The target was an HTH hxlR-type domain-containing protein from Candidatus Magasanikbacteria.

Target sequence: MHIVYTLQSSSKRFCDLEKDLEGISTRTLTIKLKKLQAEKMLEKKYNGSYELTDKGHGLKTVIEAMKKYGEKYLI

Starting nanobody, numbered sequentially along the chain: QVKLEESGGGLVQAGRSLRLSCAASEHISSNYMMGWFRQAPGKERESVAVIMVGDGSTSYADSVKGRFTISRDNAKKTLYLQMNSLKPEDTAVYYCAAINRSDVLLTSWGQGTQVTVSS

Predicted complex (target, then binder):
């Protein structure tokens, strides 16, 4: 389940994220987006879509480094 | 939040060496990874070198293997990157990161230090 990977190339609205993250509940997605927004990894745009910040793009790089070295992280 | 401050960047001729330092505001626990990342203009940030705080194991990007060495001094709470045989392709802003393996959202980044390698 990878909100960061889903947003890496484009902004997306909540319903689009829900479709892309098949199997995620609305409650779970809301909680995760709220946490990511509070940590400044993404922001909500005027049109209601979500977009990664520069810090959020940095998070993708960290996750990829962890996977390369055999670490697992689900976000 | 752990605060990180990089230093040691600058302008250097190709073939020369440079050592980067990253001072941490507090002790970094064994459940962390620490690393050096770099970002050249117009490119995505990429990992350069990583060290596991718990057991000290390291890993390097292929492009820097044999030239760069990551190390840590627990007593000084400082992470180092020794960069030997520098190439113009190594020109980038270098960032230090402290990666919380339990919650990657708690990853701390430094502000970065510029390294410029002239031919």
């Amino acid at each position: 389940m990878h909100i960061v990977y889903t947003l890496q190339s484009s902004s997306k609205r909540f319903c689009d994220l829900e479709k892309d993250l098949e199997g995620i509940s609305t409650r779970t997605l809301t909680i995760k987006l709220k946490k990511l927004q509070a940590e400044k990894m993404l922001e909500k745009k005027y049109n209601g879509s979500y977009e990664l910040t520069d810090k959020g793009h940095g998070l993708k790089t960290v996750i990829e480094a962890m996977k390369k070295y055999g670490e697992k992280y689900l976000i | 939040q752990v605060k990180l401050e990089e230093s040691g960047g600058g302008l250097v001729q190709a073939g020369r060496s440079l050592r980067l330092s990253c001072a941490a505001s507090e002790h970094i626990s064994s459940n962390y990874m620490m690393g050096w990342f770099r970002q050249a203009p117009g490119k995505e940030r990429e990992s350069v070198a990583v060290i596991m705080v718990g057991d000290g194991s390291t890993s390097y990007a292929d492009s820097v293997k044999g030239r760069f060495t990551i190390s840590r001094d627990n007593a000084k709470k400082t992470l180092y990157l020794q960069m030997n045989s520098l190439k113009p392709e190594d020109t980038a802003v270098y960032y230090c990161a402290a990666i919380n393996r339990s919650d990657v959202l708690l990853t701390s980044w430094g502000q970065g230090t510029q390294v410029t390698v002239s031919s």

All structures and binding outcomes described here came from computational prediction, not from measurement.

The first mutant combined S59D in the binder's CDR2 with L105E, L106M and S108K in CDR3. Predicted affinity rose, and it became the running best. S59 had rested against the target's Y69, whereas D59 formed salt bridges with the target's K68 and K72. L105 had lain among the target's K35, L36, M41 and L59, and E105 kept L36 while pairing with K32. Positions 106 and 108, previously without stable contacts, now engaged the target: M106 lay against K35 and E39, and K108 formed a salt bridge with E39. Matching the target's charges probably helped, though no single edit could be credited.

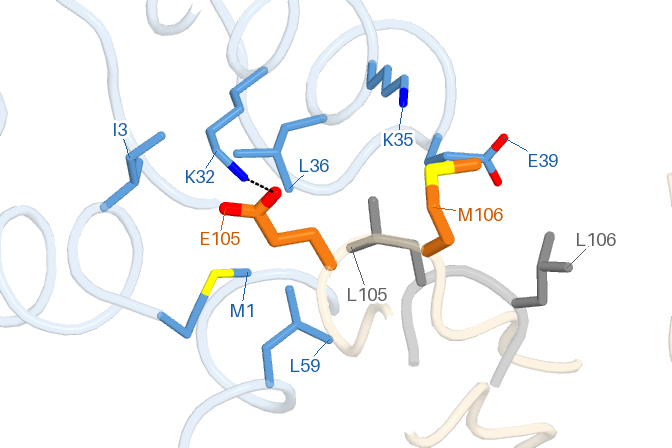
L105E and L106M near the target's K32, K35, L36 and E39, with old side chains in gray, new ones in orange and target residues in blue. Only one of the repeated predictions is pictured each time, with dashes for its possible hydrogen bonds; a bond that most other predictions lack is treated as absent in the text.

The next mutant carried M52A and D59S in CDR2 and T107F and K108S in CDR3. Its predicted affinity was lower, and it was set aside. A52 still touched the target's Y69, and F107 extended threonine's contact with the target's L59 to M41 and V62. The serines, however, gave up the salt bridges to the target's K68, K72 and E39. The added hydrophobic contact apparently did not make up for those losses, and may have carried a cost of its own.

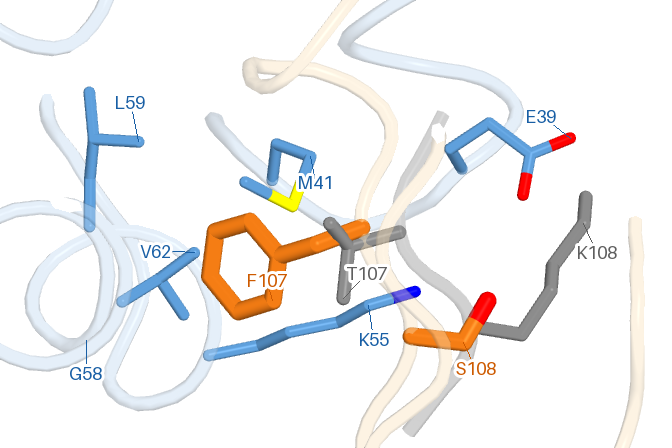
T107F and K108S beside the target's E39, M41, L59 and V62.

K108D alone was predicted to be harmful and was not kept. Lysine had paired with the target's E39, and aspartate put a negative charge beside that same carboxylate. Replacing attraction with repulsion was the likely cause. Farther away, the binder's D59 and Y60 also lost their bonds to the target's K68.

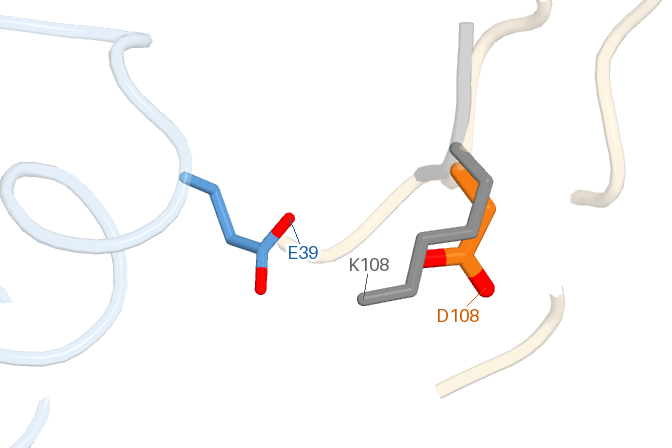
K108D next to the target's E39.

With M33F in CDR1, M52I and D55V in CDR2, and I99Y in CDR3, predicted affinity fell sharply, and the mutant was discarded. It could not be placed reliably on the target, so its new contacts were unknown. In the running best, M33 and I99 both met the target's M66, I99 also met V62, and M52 and, faintly, D55 touched Y69. Aromatic rings at 33 and 99 may have crowded this helical surface, but the edits could not be separated.

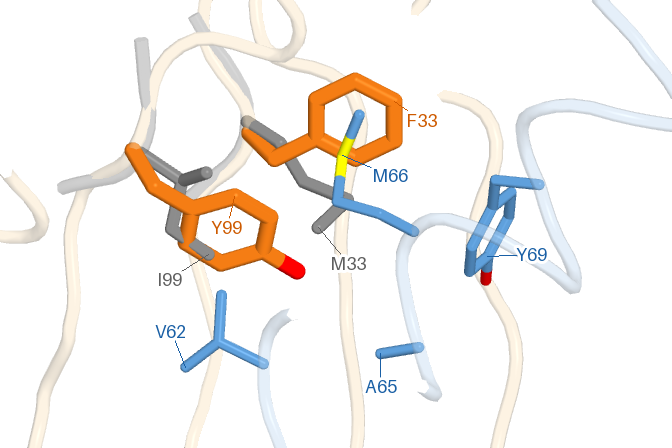
I99Y and M33F with the target's V62, A65, M66 and Y69.

Pairing D59S with E105F lowered predicted affinity, leaving the running best in place. F105 spread across the target's K35, L36, E39, M41, L59 and I75, but could not replace glutamate's salt bridge to K32. S59 only grazed the target's K68, where aspartate had paired with both K68 and K72. Broader packing seemed a poor trade for these charge pairs.

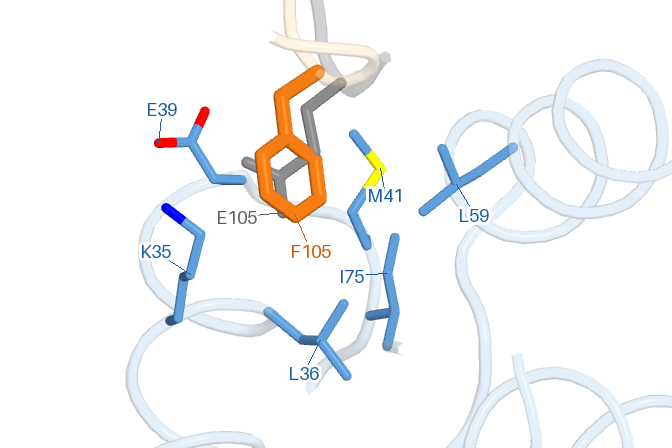
E105F among the target's K35, L36, E39, M41, L59 and I75, with the old binder laid onto the new pose.

Predicted affinity was also lower for V50F in CDR2 with D103E in CDR3, and neither edit was retained. Locally both looked useful. F50 lay against the target's A65 and Y69, where valine had only brushed A65, and the longer E103 turned a faint contact with the target's K35 into a salt bridge. However, the binder's D59 lost its pairing with the target's K72, so the gains may have disturbed an existing interaction.

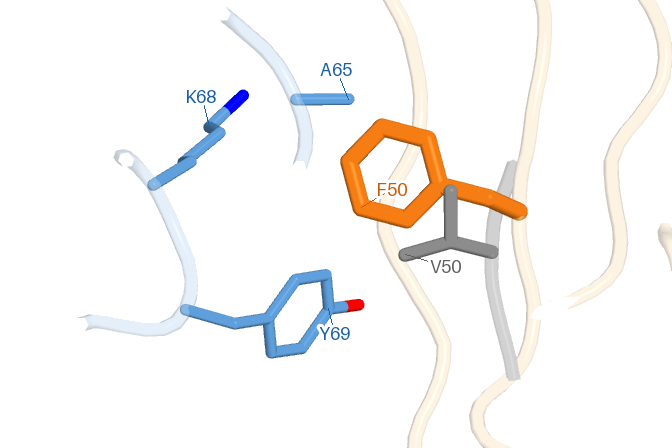
V50F beside the target's A65, K68 and Y69.

The single edit M33K was predicted to be harmful and was dropped. Lysine still lay against the target's M66, as methionine had, but it brought a charge to a nonpolar contact, which was probably unfavorable. The binder's M52 and S57 also lost their hold on the target's Y69, and D59 lost its salt bridge to K68.

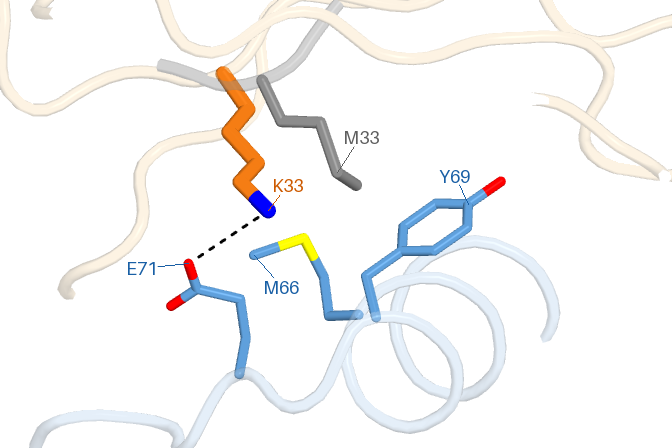
M33K near the target's M66, Y69 and E71.

E105F by itself gave a much lower predicted affinity and was rejected. No dependable pose emerged. Phenylalanine could not reproduce glutamate's salt bridge to the target's K32, and its rigid ring may have fitted poorly near L36. The contacts did not explain why it fared worse alone than alongside D59S.

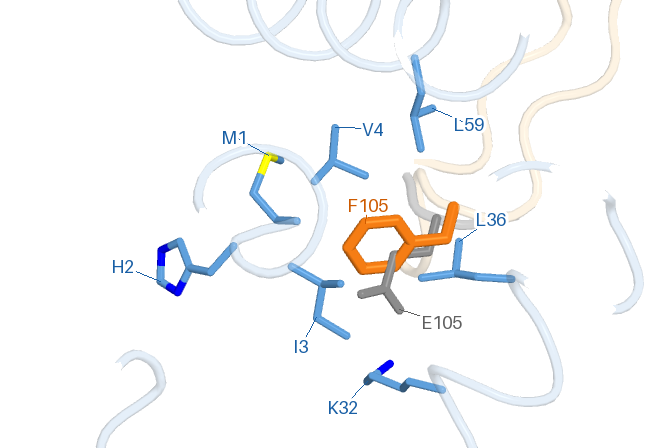
E105F with the target's H2, I3, V4, K32, L36 and L59.

A mutant with M33I, V50I, D59S and E105L was predicted to be harmless, but offered no clear gain and was not adopted. The binder shifted on the target. I33 kept the target's M66 and added E71, I50 and S59 met Y69, and L105 settled against E39, M41, L59 and I75. The salt bridges from binder positions 59 and 105 were gone. They were therefore not indispensable, and aliphatic packing in a different pose appeared to compensate.

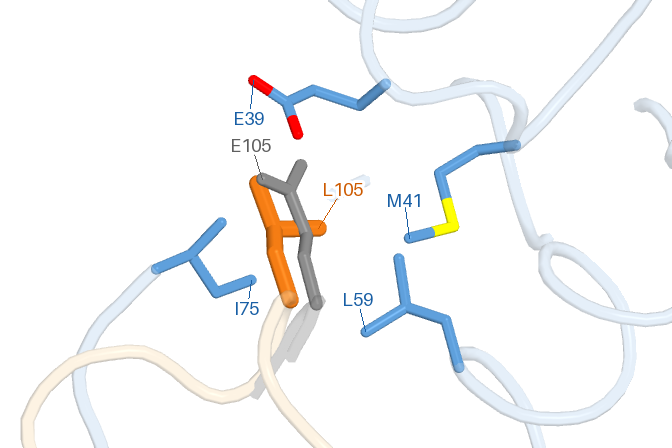
E105L against the target's E39, M41, L59 and I75, with the old binder laid onto the new pose.

Predicted affinity fell steeply with D55W, S57D, I99K and K108S, all of which were discarded. The resulting pose was too uncertain to interpret. The edits removed the serine that had hydrogen-bonded to the target's Y69 and the lysine that had paired with E39. They also put a large ring at a CDR2 position that had hardly reached Y69, and a charge where I99 had covered the target's nonpolar V62 and M66. Any of these could have contributed.

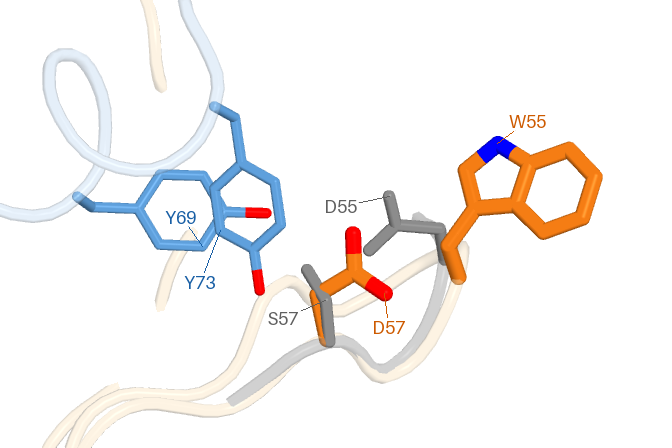
D55W and S57D near the target's Y69 and Y73, with the mutant laid onto the earlier design's pose.

T107I, in CDR3, lowered predicted affinity and was not carried forward. Like phenylalanine before it, isoleucine reached the target's M41 and V62 as well as L59. Meanwhile the binder's W109 lost contact with the target's M41, and M106 moved from the target's E39 toward L36. A larger residue at 107 may have competed with its neighbors for the same surface.

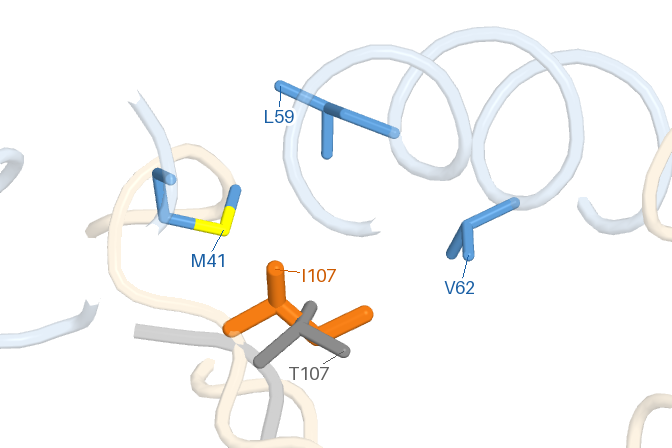
T107I beside the target's M41, L59 and V62.

For S57R with D59E, both in CDR2, predicted affinity was about unchanged, and the running best stood. E59 preserved the salt bridges to the target's K68 and K72, suggesting that either acidic side chain could serve. R57 exchanged serine's hydrogen bond to the target's Y69 for packing against Y69 and Y73, with no evident net benefit.

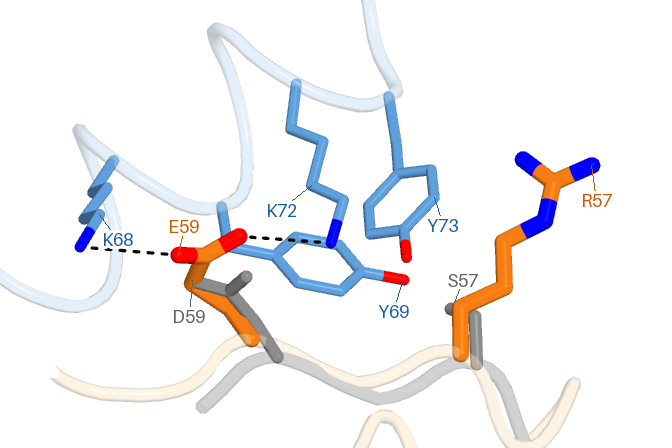
D59E and S57R with the target's K68, Y69, K72 and Y73.

D55M was predicted to be helpful, and this mutant became the running best. Aspartate had only skimmed the target's Y69, and methionine made no lasting target contact, so direct packing did not explain the gain. Elsewhere, the binder's M33 moved from the target's M66 to Y69, V50 also met Y69, and S57 reached Y73. The edit may have acted indirectly, by changing how CDR2 settled near these tyrosines.

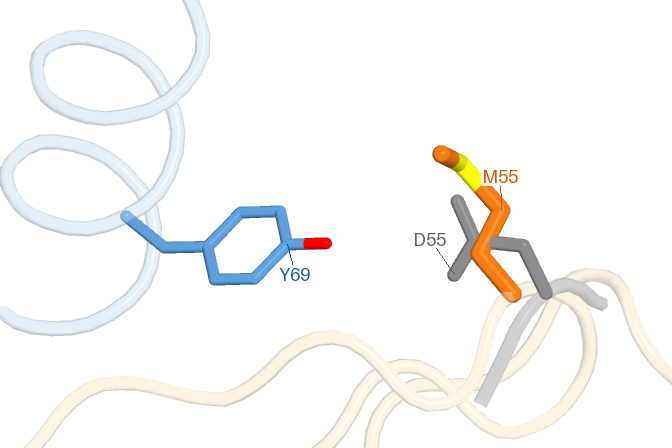
D55M and the target's Y69.

Combining T58L and D59E in CDR2 with R101L and E105W in CDR3 made predicted affinity far lower, and the mutant was abandoned. It yielded no trustworthy pose. Beforehand, T58 had bonded through its backbone to the target's K72 and Y73, D59 had paired with K68 and K72, R101 had touched M66, and E105 had touched L36. Since D59E had been tolerated and E105F had not, the bulky tryptophan was a plausible cause, though it was not tested alone.

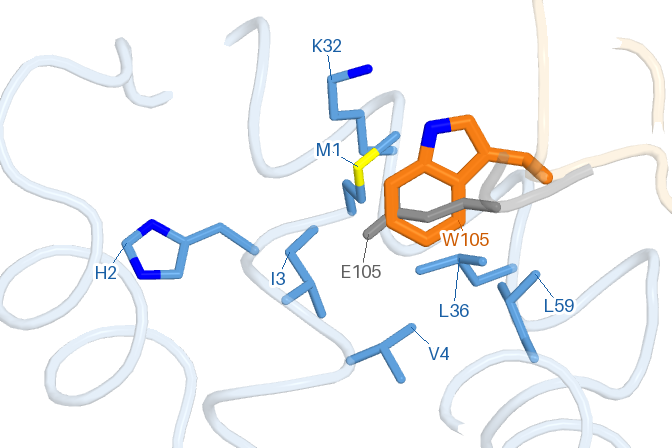
E105W with the target's H2, I3, V4, K32, L36 and L59.

Predicted affinity rose with M52S in CDR2 and V104S in CDR3, and both joined the running best. Each edit reduced direct contact. S52 only brushed the target's Y69, where methionine had packed, and S104 lightly touched the target's L59, V62 and I63, where valine had pressed on V62, I63 and M66. The binder's M33 and V50 now reached the target's M66, and D103 paired with K32. Smaller side chains may have let their neighbors seat better, although the two edits were not tested separately.

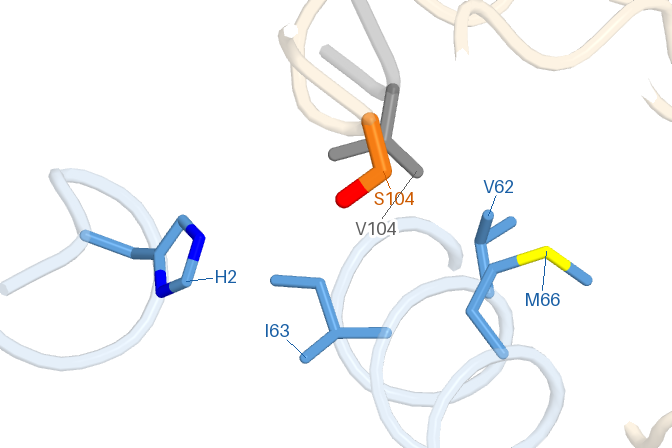
V104S near the target's H2, V62, I63 and M66.

S104I with E105F produced a large fall in predicted affinity and was not kept. I104 packed against the target's L59, I63, Y73 and I75, and F105 also found a broad surface including M41 and L59. But the pose shifted, and glutamate's salt bridge to the target's K32 and hydrogen bonds to the backbone of I3 and V4 disappeared. The binder's framework residues F37 and R45 also lost the target's V62 and G58, respectively. The added hydrophobic contact apparently did not repay the disruption.

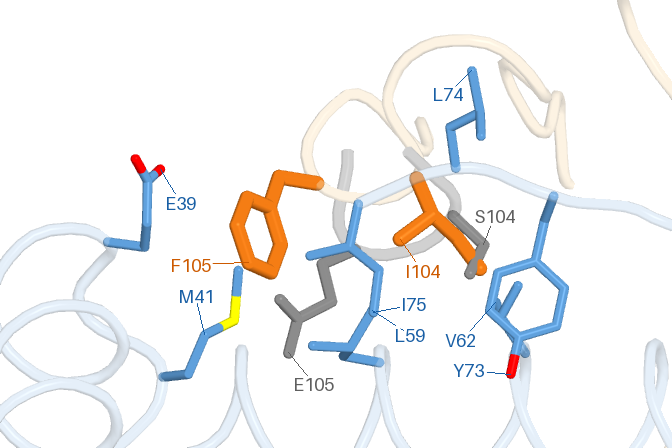
E105F and S104I among the target's M41, L59, Y73, L74 and I75, with the old binder laid onto the new pose.

Predicted affinity was far lower for I99Y with T107F, and these CDR3 edits were rejected. The mutant had no credible placement on the target. I99 had fitted against the target's V62 and M66, while T107 had only skirted M41, L59 and V62. Aromatic rings at both positions may have overfilled the space around V62, consistent with the earlier losses in mutants containing either edit.

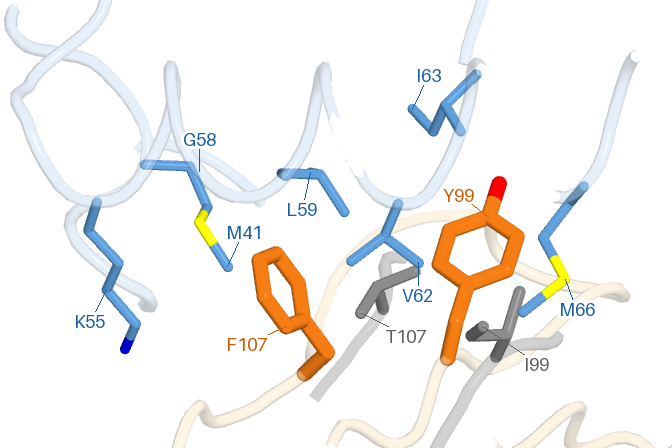
I99Y and T107F with the target's M41, L59, V62, I63 and M66.

T58V, in CDR2, was predicted to be harmless but no improvement, so threonine stayed. Valine kept the backbone hydrogen bonds to the target's K72 and Y73. Because these did not use the threonine hydroxyl, a side chain of similar shape could presumably stand in.

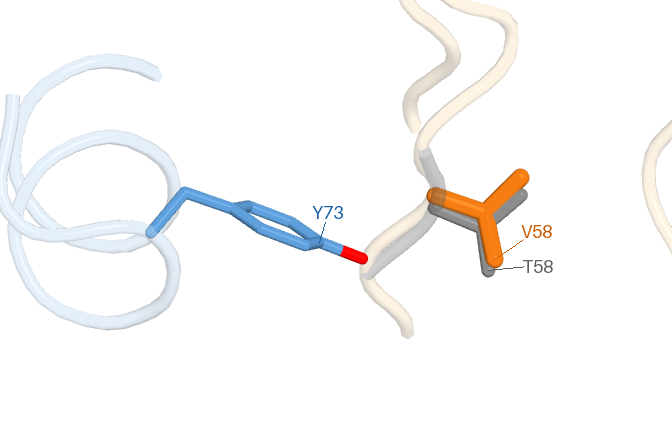
T58V beside the target's Y73.

With R101Y, in CDR3, predicted affinity fell, and arginine was retained. Arginine had made only slight contact with the target's Y69, and tyrosine made similarly slight contact with M66 and Y69. These contacts did not account for the loss.

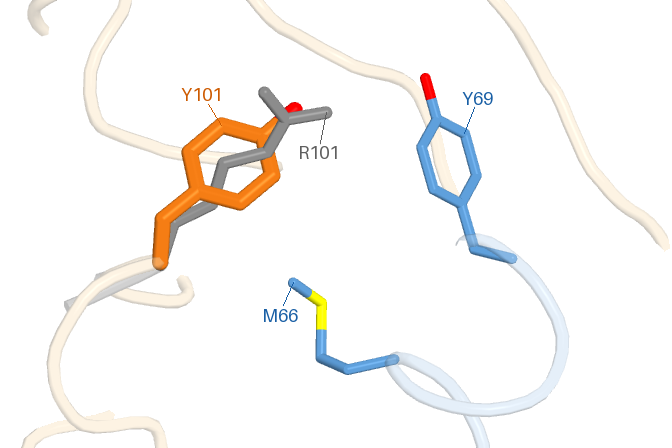
R101Y near the target's M66 and Y69.

The best design overall was the mutant that added M52S and V104S to D55M and the earlier S59D, L105E, L106M and S108K. Its predicted affinity was far higher than that of the starting nanobody, although its modelled interface was only moderately confident.

Final sequence: QVKLEESGGGLVQAGRSLRLSCAASEHISSNYMMGWFRQAPGKERESVAVISVGMGSTDYADSVKGRFTISRDNAKKTLYLQMNSLKPEDTAVYYCAAINRSDSEMTKWGQGTQVTVSS

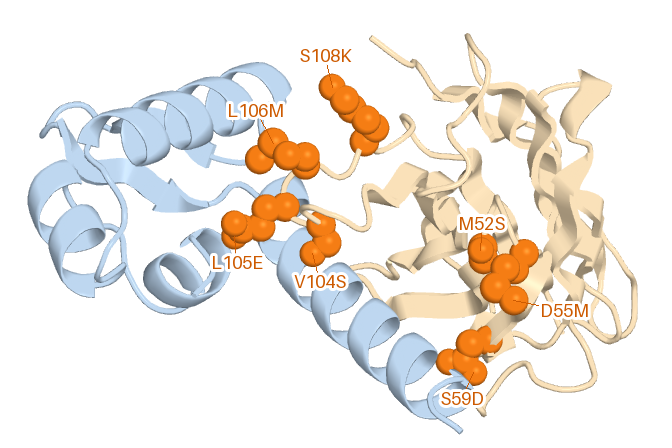
The final complex, with the target in pale blue, the binder in pale orange and side chains that differ from the start as orange spheres.

Taken together, the predictions favored a binder that covered the target's helical surface at V62, M66 and Y69 with moderately sized nonpolar side chains, here M33, V50 and I99. The framework's F37 and W109 extended that cover to the target's T61, A65 and M41, and CDR3's M106 rested on K35 and L36. Backbone hydrogen bonds tied binder positions 45, 58 and 60 to the target's T61, K72 and Y73, and K68, respectively.

Around this core, the predictions favored complementary charges: aspartate or glutamate at binder position 59 for the target's K68 and K72, D103 and E105 for K32, and lysine at 108 for E39. E105 also bonded to the backbone near the target's N-terminus. Small serines at 52 and 104 were favored as a pair, as was methionine over aspartate at 55. The changes to avoid, as predicted, were an acid at 108, a lysine at 33, an aromatic ring at 105, tyrosine at 101 and a larger hydrophobic residue at 107. Tyrosine or lysine at 99 was also suspect, though only tested with other edits. Extra packing alone was a poor guide to predicted affinity, especially when it cost a charge pair or displaced a neighbor.